# Tuning a nanobody against a FrmR-family regulator

The starting design is a nanobody (VHH) with no reliably modelled position on its target, a bacterial DNA-binding transcriptional regulator of the FrmR family. All structures and binding effects here are computed, not measured.

Target sequence: MTTRGYTATKAQLTTRLRRIEGQVRGIEKMVEEDRYCIDILTQIGAIQAALDKVGLGLLDGHARHCMREGAADGRSDEMTEEMMGAVGRLLRRG

Starting nanobody: DVQLVESGGGLVQPGGSLRLSCAASESYISGYFMAWYRQGPGEQRELVAVILSNGKTAYADSVKGRFTISRDNAKNMVYLLMSNLRPEDTAVYYCNRLSGGPWGQGTQVTVSS

A model of the two together, with the target as the first chain:
């Protein structure tokens, strides 16, 4: 049985994605209603921050899985750089 | 269920220092990305500092150089050392996994002259 690194946080990730889906539908409605573009851009920024949190949850679960398996594949530095990039975006919040 | 307990907050003058601690009731911390957040009056909770499972850290620009996040996986603890505190650092501070989860009650930090 293969256990994916994000299995323990799957419900949290799914809940976050479901909320993001609603936010995207909200933007579609704002566009349909000819809402002010700055308000739409603000909502796009909120969605980007929410997606970054989903991405960090996936990376966090993957890194934990790799440490539990004791396997350090040759991509540890690349994964770290990807994680630090996502963290940086969350800290700046767009 | 997991209970996160933040402690170490208090009243401090500008320029002062505090060390916050975060403990969990079980193996909630070890092996996970952990973070400190803060929430000022009427503000949204904001991410302040992050420590990855491999020990690398990152900070919000507003606290970089003044705050240090660290962890003790054997004790299931996360810490936030805050130095050169400013009035704008006044907030309730929370710790949690970066991915989220149940929140503790937080610990109040008040920086006032």
């Amino acid at each position: 049985m293969t256990t994916r690194g994000y299995t323990a946080t799957k419900a949290q990730l799914t809940t976050r994605l479901r909320r993001i889906e609603g936010q995207v539908r909200g933007i579609e409605k704002m566009v349909e209603e000819d809402r002010y573009c700055i308000d739409i851009l603000t909502q796009i920024g909120a969605i980007q921050a929410a997606l970054d949190k989903v991405g960090l949850g996936l990376l966090d679960g993957h890194a934990r899985h790799c440490m539990r398996e004791g396997a350090a594949d040759g991509r540890s530095d690349e994964m770290t750089e990807e994680m630090m990039g996502a963290v940086g975006r969350l800290l700046r919040r767009g | 269920d997991v209970q996160l307990v933040e402690s170490g907050g208090g009243l401090v003058q500008p320029g002062g220092s505090l060390r916050l601690s975060c403990a969990a009731s079980e193996s909630y911390i070890s092996g996970y990305f952990m973070a400190w957040y803060r929430q000022g009056p009427g503000e949204q909770r904001e991410l302040v500092a992050v420590i990855l499972s491999n020990g690398k850290t990152a900070y919000a620009d507003s606290v970089k150089g003044r705050f240090t996040i660290s962890r003790d996986n054997a004790k299931n603890m996360v810490y936030l050392l805050m130095s050169n505190l400013r009035p704008e650092d006044t907030a309730v501070y929370y710790c949690n996994r970066l991915s989220g989860g149940p929140w503790g009650q937080g610990t109040q930090v008040t920086v006032s002259s």

Residues are numbered sequentially along each chain, without an antibody numbering scheme. Every mutation is in the binder, and each trial is built on and compared with the current lead, the best design up to that point.

## CDR1 and CDR2

Trial 1 makes V50W and L52M in CDR2. The variant's predicted affinity for the target decreases. Neither it nor the starting design has a trustworthy pose, so contacts cannot explain the difference. The starting design remains the current lead.

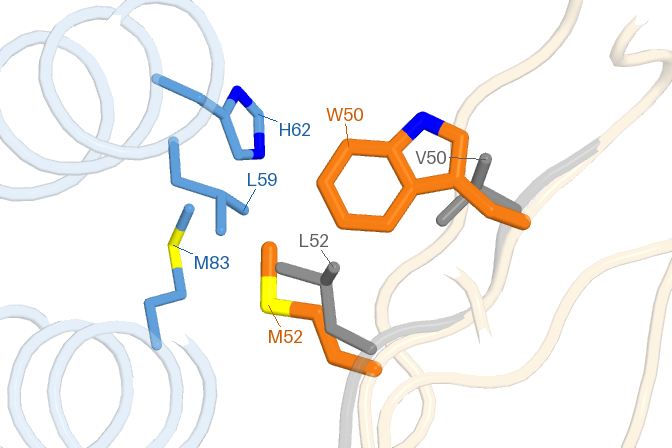
L52M and V50W near target Leu59, His62 and Met83, with the old binder laid onto the new pose, old side chains in gray, new ones in orange and target residues in blue. The close-ups each come from a single predicted structure, whose polar contacts are dashed; only those that persist from model to model count as bonds in the text.

Trial 2 combines F33M in CDR1 with Y59L in CDR2. The predicted outcome is a gain in binding, and both mutations are carried forward. A defined pose emerges, with binder Met33 against target Leu56, Asp60 and Met83, and binder Leu59 grazing target Leu91. Flexible methionine may fit this helical surface better than a rigid ring, but the two mutations' effects cannot be separated.

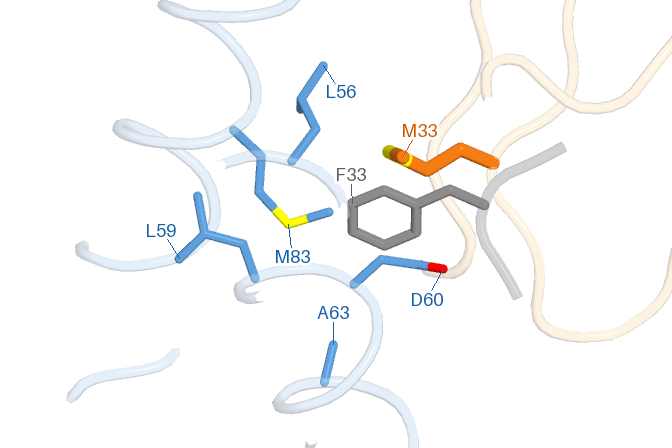
F33M with target Leu56, Asp60 and Met83.

## The CDR3 loop

In trial 3, S99L is predicted to be favorable for binding, and it joins the current lead. The original serine only brushes target Arg16. Leucine rests against target Lys53 and Leu56, while its backbone hydrogen-bonds to Arg16. The likely benefit is a nonpolar side chain long enough to cover both the target leucine and the hydrocarbon stem of the lysine.

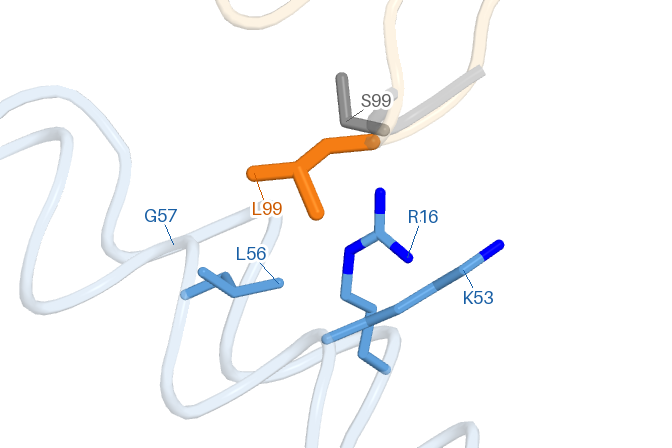
S99L with target Arg16, Lys53 and Leu56.

Trial 4 pairs the reversion L59Y with L99D. Predicted affinity falls sharply, and the pair is dropped. Either residue at binder position 59 just reaches target Leu91. Binder Asp99 loses leucine's packing and backbone hydrogen bond, only skimming target Arg16, and binder Leu98 shifts from target Leu90 to Leu56. Nearby positive charges apparently do not make this a good site for a carboxylate.

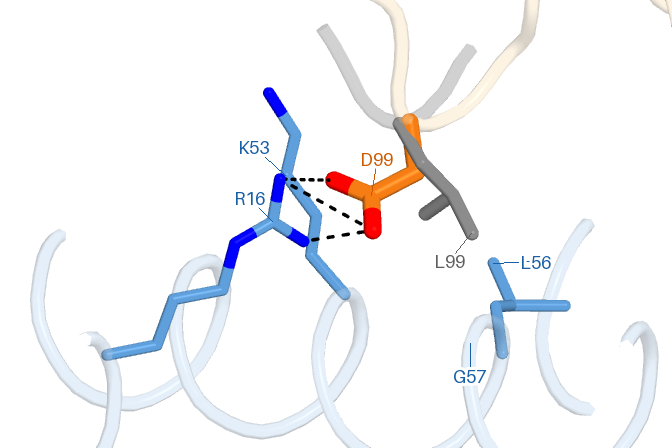
L99D with target Arg16, Lys53 and Leu56.

Trial 5 makes L59Y with L99Y. The computed outcome is a large loss of binding, so the current lead stands. Binder position 59 stays marginal, but Tyr99 lies against target Thr9 and Gly57, giving up leucine's contacts with Arg16, Lys53 and Leu56. Binder Leu98 picks up target Leu56, evidently without making good the loss.

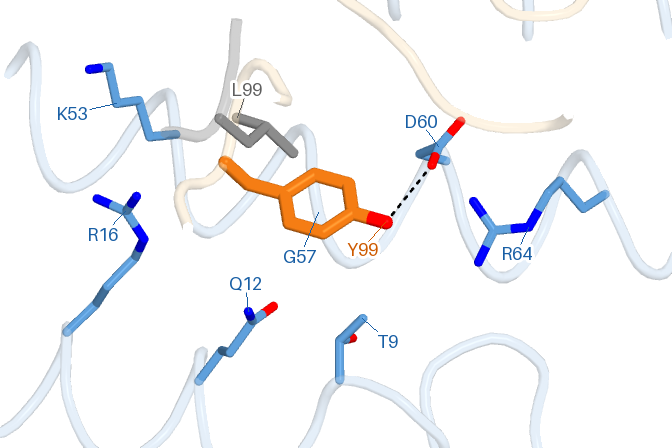
L99Y with target Thr9, Arg16, Lys53 and Gly57.

## Position 52 and the neighboring loops

In trial 6, G31E and L52V together are predicted to be strongly unfavorable, and neither is kept. In the current lead, the backbone of binder Gly31 hydrogen-bonds to target Arg64, and binder Leu52 lies on target Met83 and Met84. The variant has no dependable pose. Glutamate might disturb a backbone shape that glycine allows, while valine shortens a hydrophobic contact.

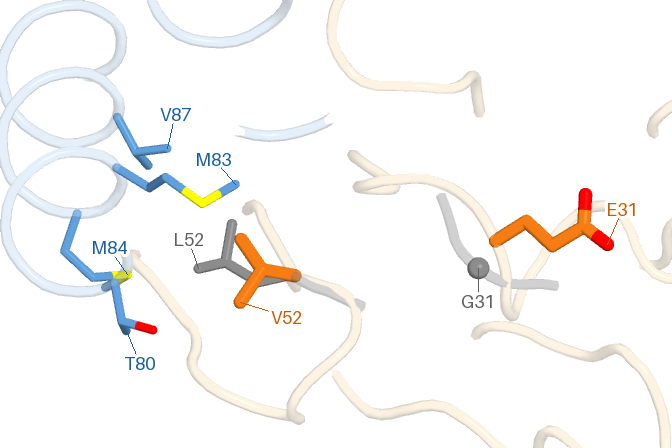
L52V and G31E, with the variant laid onto the earlier design's pose beside target Met83 and Met84.

Trial 7 introduces L52F and L99V. Modelled affinity drops steeply, and the variant is set aside. Its placement becomes uncertain, so neither the binder's contacts with target Met83 and Met84 nor those around Leu56 can be confirmed. Both replacements are hydrophobic, which suggests that shape matters as well as greasiness.

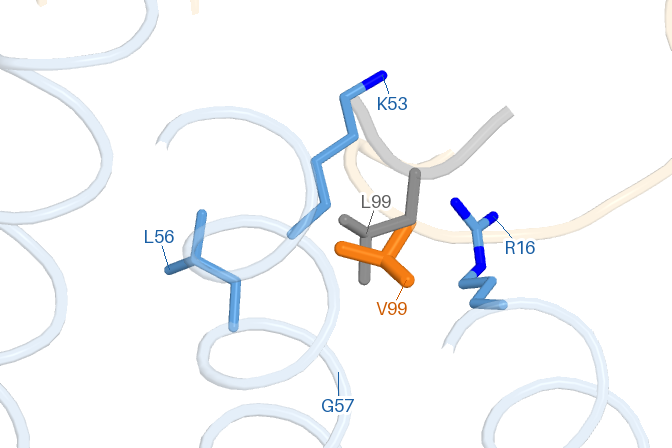
L99V with target Arg16, Lys53 and Leu56.

For trial 8, the predicted outcome of L99N alone is a loss of binding, and leucine stays. Asparagine hydrogen-bonds to the backbone of target Lys53, but gives up the packing on Lys53 and Leu56 and the bond to Arg16. Binder Leu98 again moves from target Leu90 to Leu56. Since asparagine is close to leucine in size, this single mutation argues that the site prefers nonpolar contact.

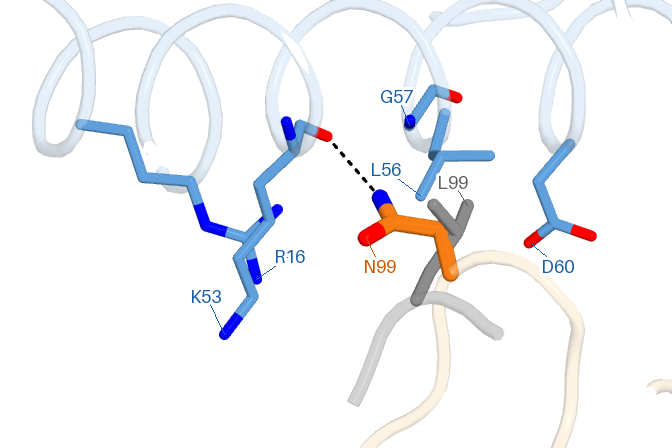
L99N with target Arg16, Lys53 and Leu56.

In trial 9, L52A with L99I is computed to be highly unfavorable, leaving the current lead in place. No reliable pose remains. Alanine removes most of the side chain that covers target Met83 and Met84, and isoleucine moves the branch point next to the backbone at binder position 99. Either could be responsible.

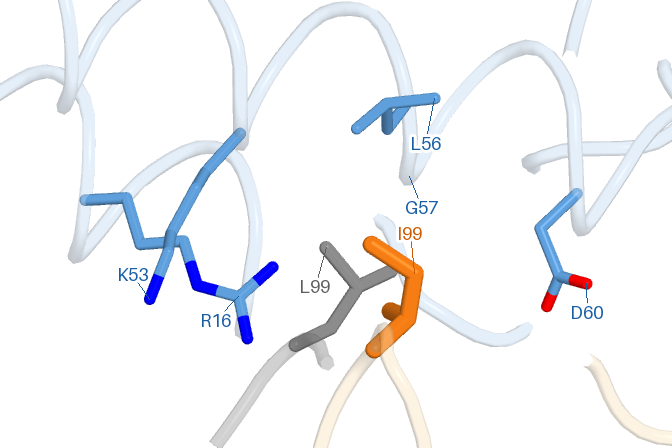
L99I with target Arg16, Lys53 and Leu56.

Trial 10 makes L52V and T57M. The variant's predicted affinity decreases, and it is not retained. Binder Val52 keeps target Met84 but loses Met83, while binder position 57 only grazes Met84, whether threonine or methionine. The smaller side chain at 52 may cost hydrophobic contact that the longer one at 57 does not replace.

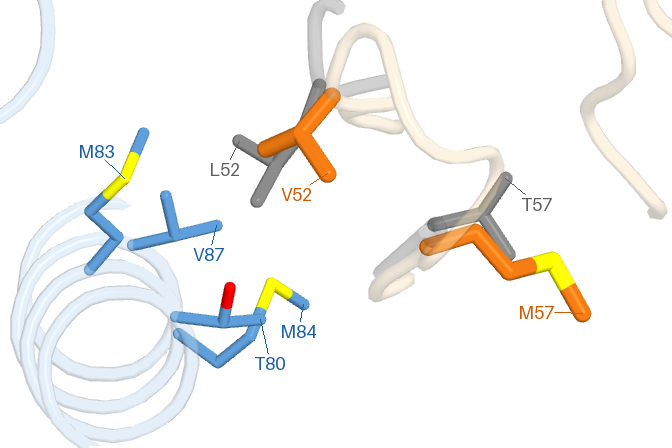
L52V and T57M with target Thr80, Met83 and Met84.

In trial 11, the predicted outcome of L52I is no real change in binding, so the current lead keeps leucine. Isoleucine also holds target Met84 and lets go of Met83. Losing that contact therefore need not be costly, and it cannot by itself explain trial 10. Side-chain volume, which isoleucine preserves, may matter more.

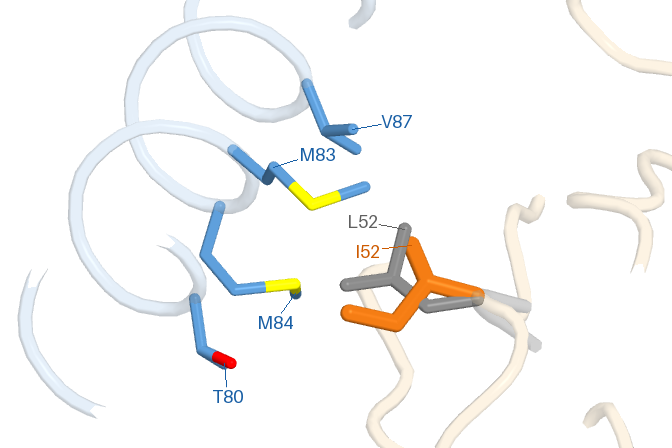
L52I with target Met83 and Met84.

In trial 12, L99W with G100W is predicted to be very unfavorable, and both are discarded. Binder Trp99 contacts target Arg16, Lys53 and Leu56, trading the backbone bond to Arg16 for a hydrogen bond to the Lys53 backbone. Binder Gly100 only skims Arg16, whereas Trp100 spreads over target Thr9, Gln12, Leu13 and Gly57. Binder Leu98 leaves target Leu90 for Leu56. The added contact does not explain the result, though the bulky rings may strain the loop.

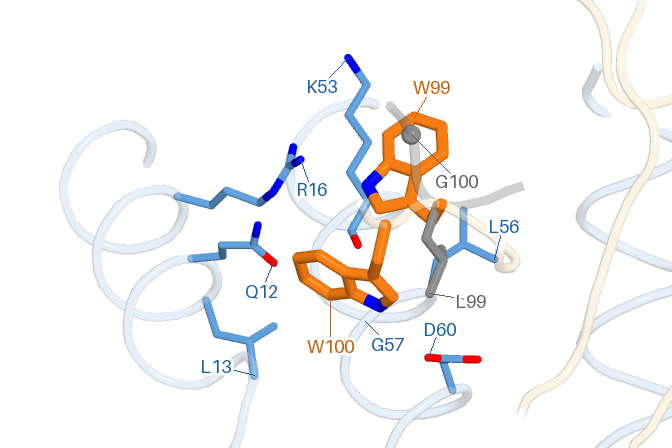
L99W and G100W with target Gln12, Leu13, Arg16, Lys53 and Leu56.

## Along the CDR2 loop

Trial 13 combines V50Y and N54Q. Predicted affinity decreases greatly, and the current lead is unchanged. In the lead, binder Val50 sits on target Val87 and binder Asn54 hydrogen-bonds to target Thr80. The variant cannot be placed with confidence. Tyrosine may crowd the space that valine fills, although glutamine's part is unresolved.

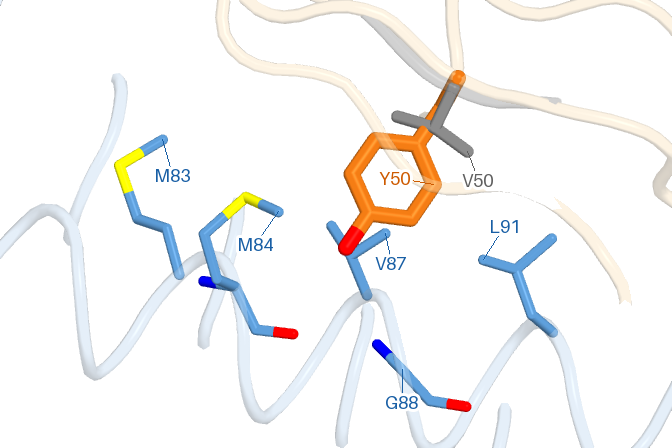
V50Y, with the variant laid onto the earlier design's pose beside target Val87 and Leu91.

Trial 14 makes L52I with N54W. The computed outcome is a gain in binding, and both enter the current lead. Binder Ile52 again keeps target Met84 without Met83. Like the asparagine before it, binder Trp54 hydrogen-bonds to target Thr80, but it also packs against Ala63, Arg75, Thr80 and Met83. Because L52I alone is about neutral, tryptophan probably supplies the gain, adding a broad ring surface while preserving a polar link.

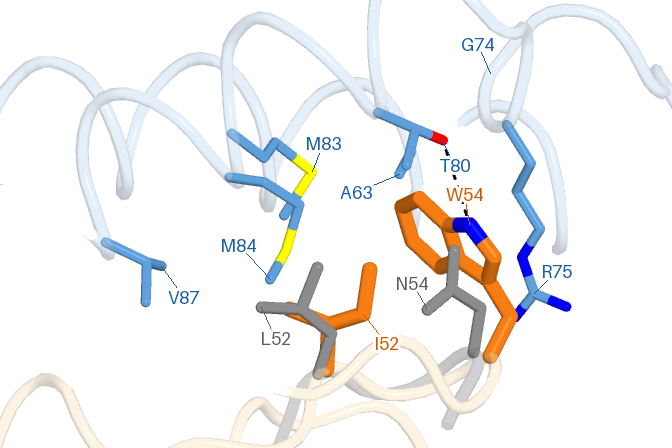
N54W and L52I with target Ala63, Arg75, Thr80, Met83 and Met84.

## Across the three loops

In trial 15, L59E with L99Y is predicted to be strongly unfavorable, and neither is adopted. Binder Glu59, like leucine, scarcely meets target Leu91. This time binder Tyr99 retains the backbone bond to target Arg16 and the packing on Lys53 and Leu56. It adds packing on Arg16 and Gly57 and hydrogen bonds to the Leu56 and Gly57 backbones. These contacts leave the loss unexplained, and the new charge at 59 may contribute.

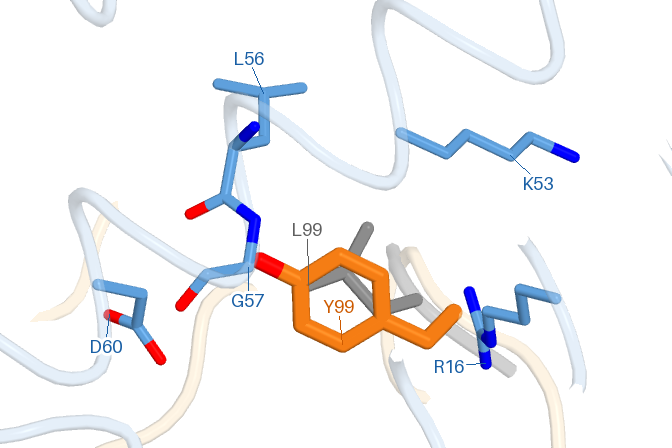
L99Y with target Arg16, Lys53, Leu56 and Gly57.

Trial 16 pairs I52W with the reversion L99S. Expected affinity falls markedly, the pose is no longer credible, and the current lead stays. Serine undoes the change that helps in trial 3, presumably uncovering target Lys53 and Leu56. Tryptophan may also be too large for isoleucine's place on target Met84.

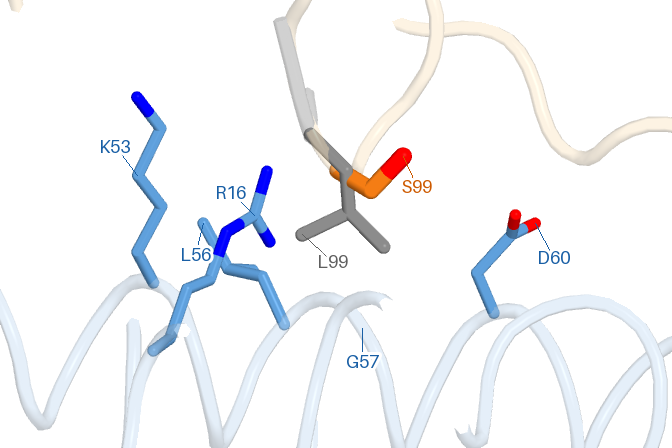
L99S with target Arg16, Lys53 and Leu56.

Trial 17 makes G31N and V50I. The predicted outcome is a large loss of binding, and both are dropped. In the current lead, binder Gly31 bonds through its backbone to target Arg64, and binder Val50 nestles against target Val87 and Leu91. The variant has no settled pose. Both sites may have little spare room, but the pair cannot show which is sensitive.

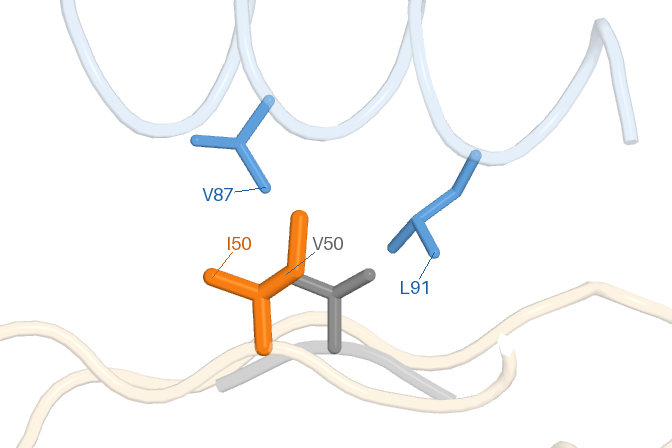
V50I with target Val87 and Leu91.

In trial 18, I52T with L99I is computed to be highly unfavorable, and the current lead is retained. Binder Thr52 makes only glancing contact with target Met84. Binder Ile99 still covers target Lys53 and Leu56 and adds Gly57, but loses the backbone bond to Arg16. Elsewhere, binder Gly31 and Trp54 lose their hydrogen bonds to target Arg64 and Thr80, and binder Leu98 leaves target Leu90. Modest substitutions appear to unsettle the whole interface.

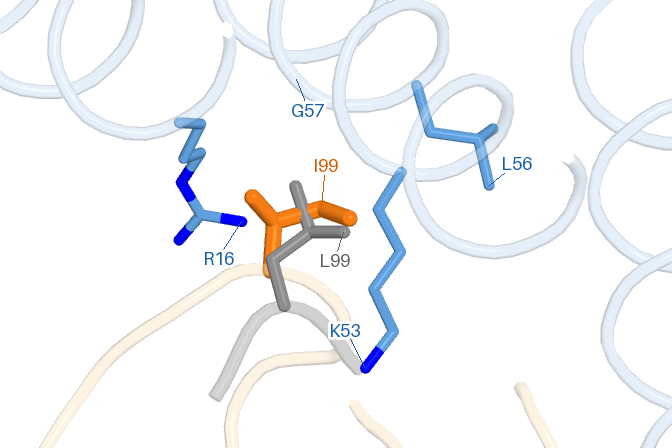
L99I with target Arg16, Lys53, Leu56 and Gly57.

## The whole interface

The best design is the one from trial 14, carrying F33M, L52I, N54W, Y59L and S99L. It is predicted to bind far better than the starting design, and its interface is modelled with moderate confidence.

Final nanobody: DVQLVESGGGLVQPGGSLRLSCAASESYISGYMMAWYRQGPGEQRELVAVIISWGKTALADSVKGRFTISRDNAKNMVYLLMSNLRPEDTAVYYCNRLLGGPWGQGTQVTVSS

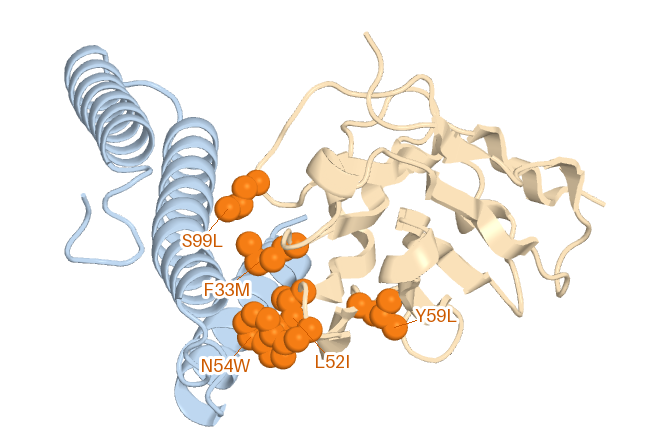
The final complex, with the target in pale blue, the binder in pale orange and side chains that differ from the start as orange spheres.

The predictions favor a largely hydrophobic binder face laid across the target's helices. The best-supported choices are binder Leu99, covering target Lys53 and Leu56 with a backbone bond to Arg16, and binder Trp54, filling the area around target Ala63, Arg75, Thr80 and Met83. Binder position 52 suits leucine or isoleucine against target Met84. Binder Met33 spans target Leu56, Asp60 and Met83, though its benefit is not separated from that of the peripheral Leu59.

Unchanged residues complete the modelled surface. Binder Leu47, Val50 and Leu98 cover the nonpolar patch formed by target Val87, Leu90 and Leu91. Binder Gly31 and Tyr32 meet target Arg64, and binder Lys56 lies along target Thr80 and Met84.

The predictions discourage polar, aromatic or beta-branched replacements for binder Leu99, smaller or aromatic residues at 52, and larger ones at 31, 50 and 100. Most of these warnings come from paired mutations and are correspondingly tentative. Overall, they favor closely fitting aliphatic side chains, an aromatic ring at binder position 54, and intact hydrogen bonds to target Arg16, Arg64 and Thr80.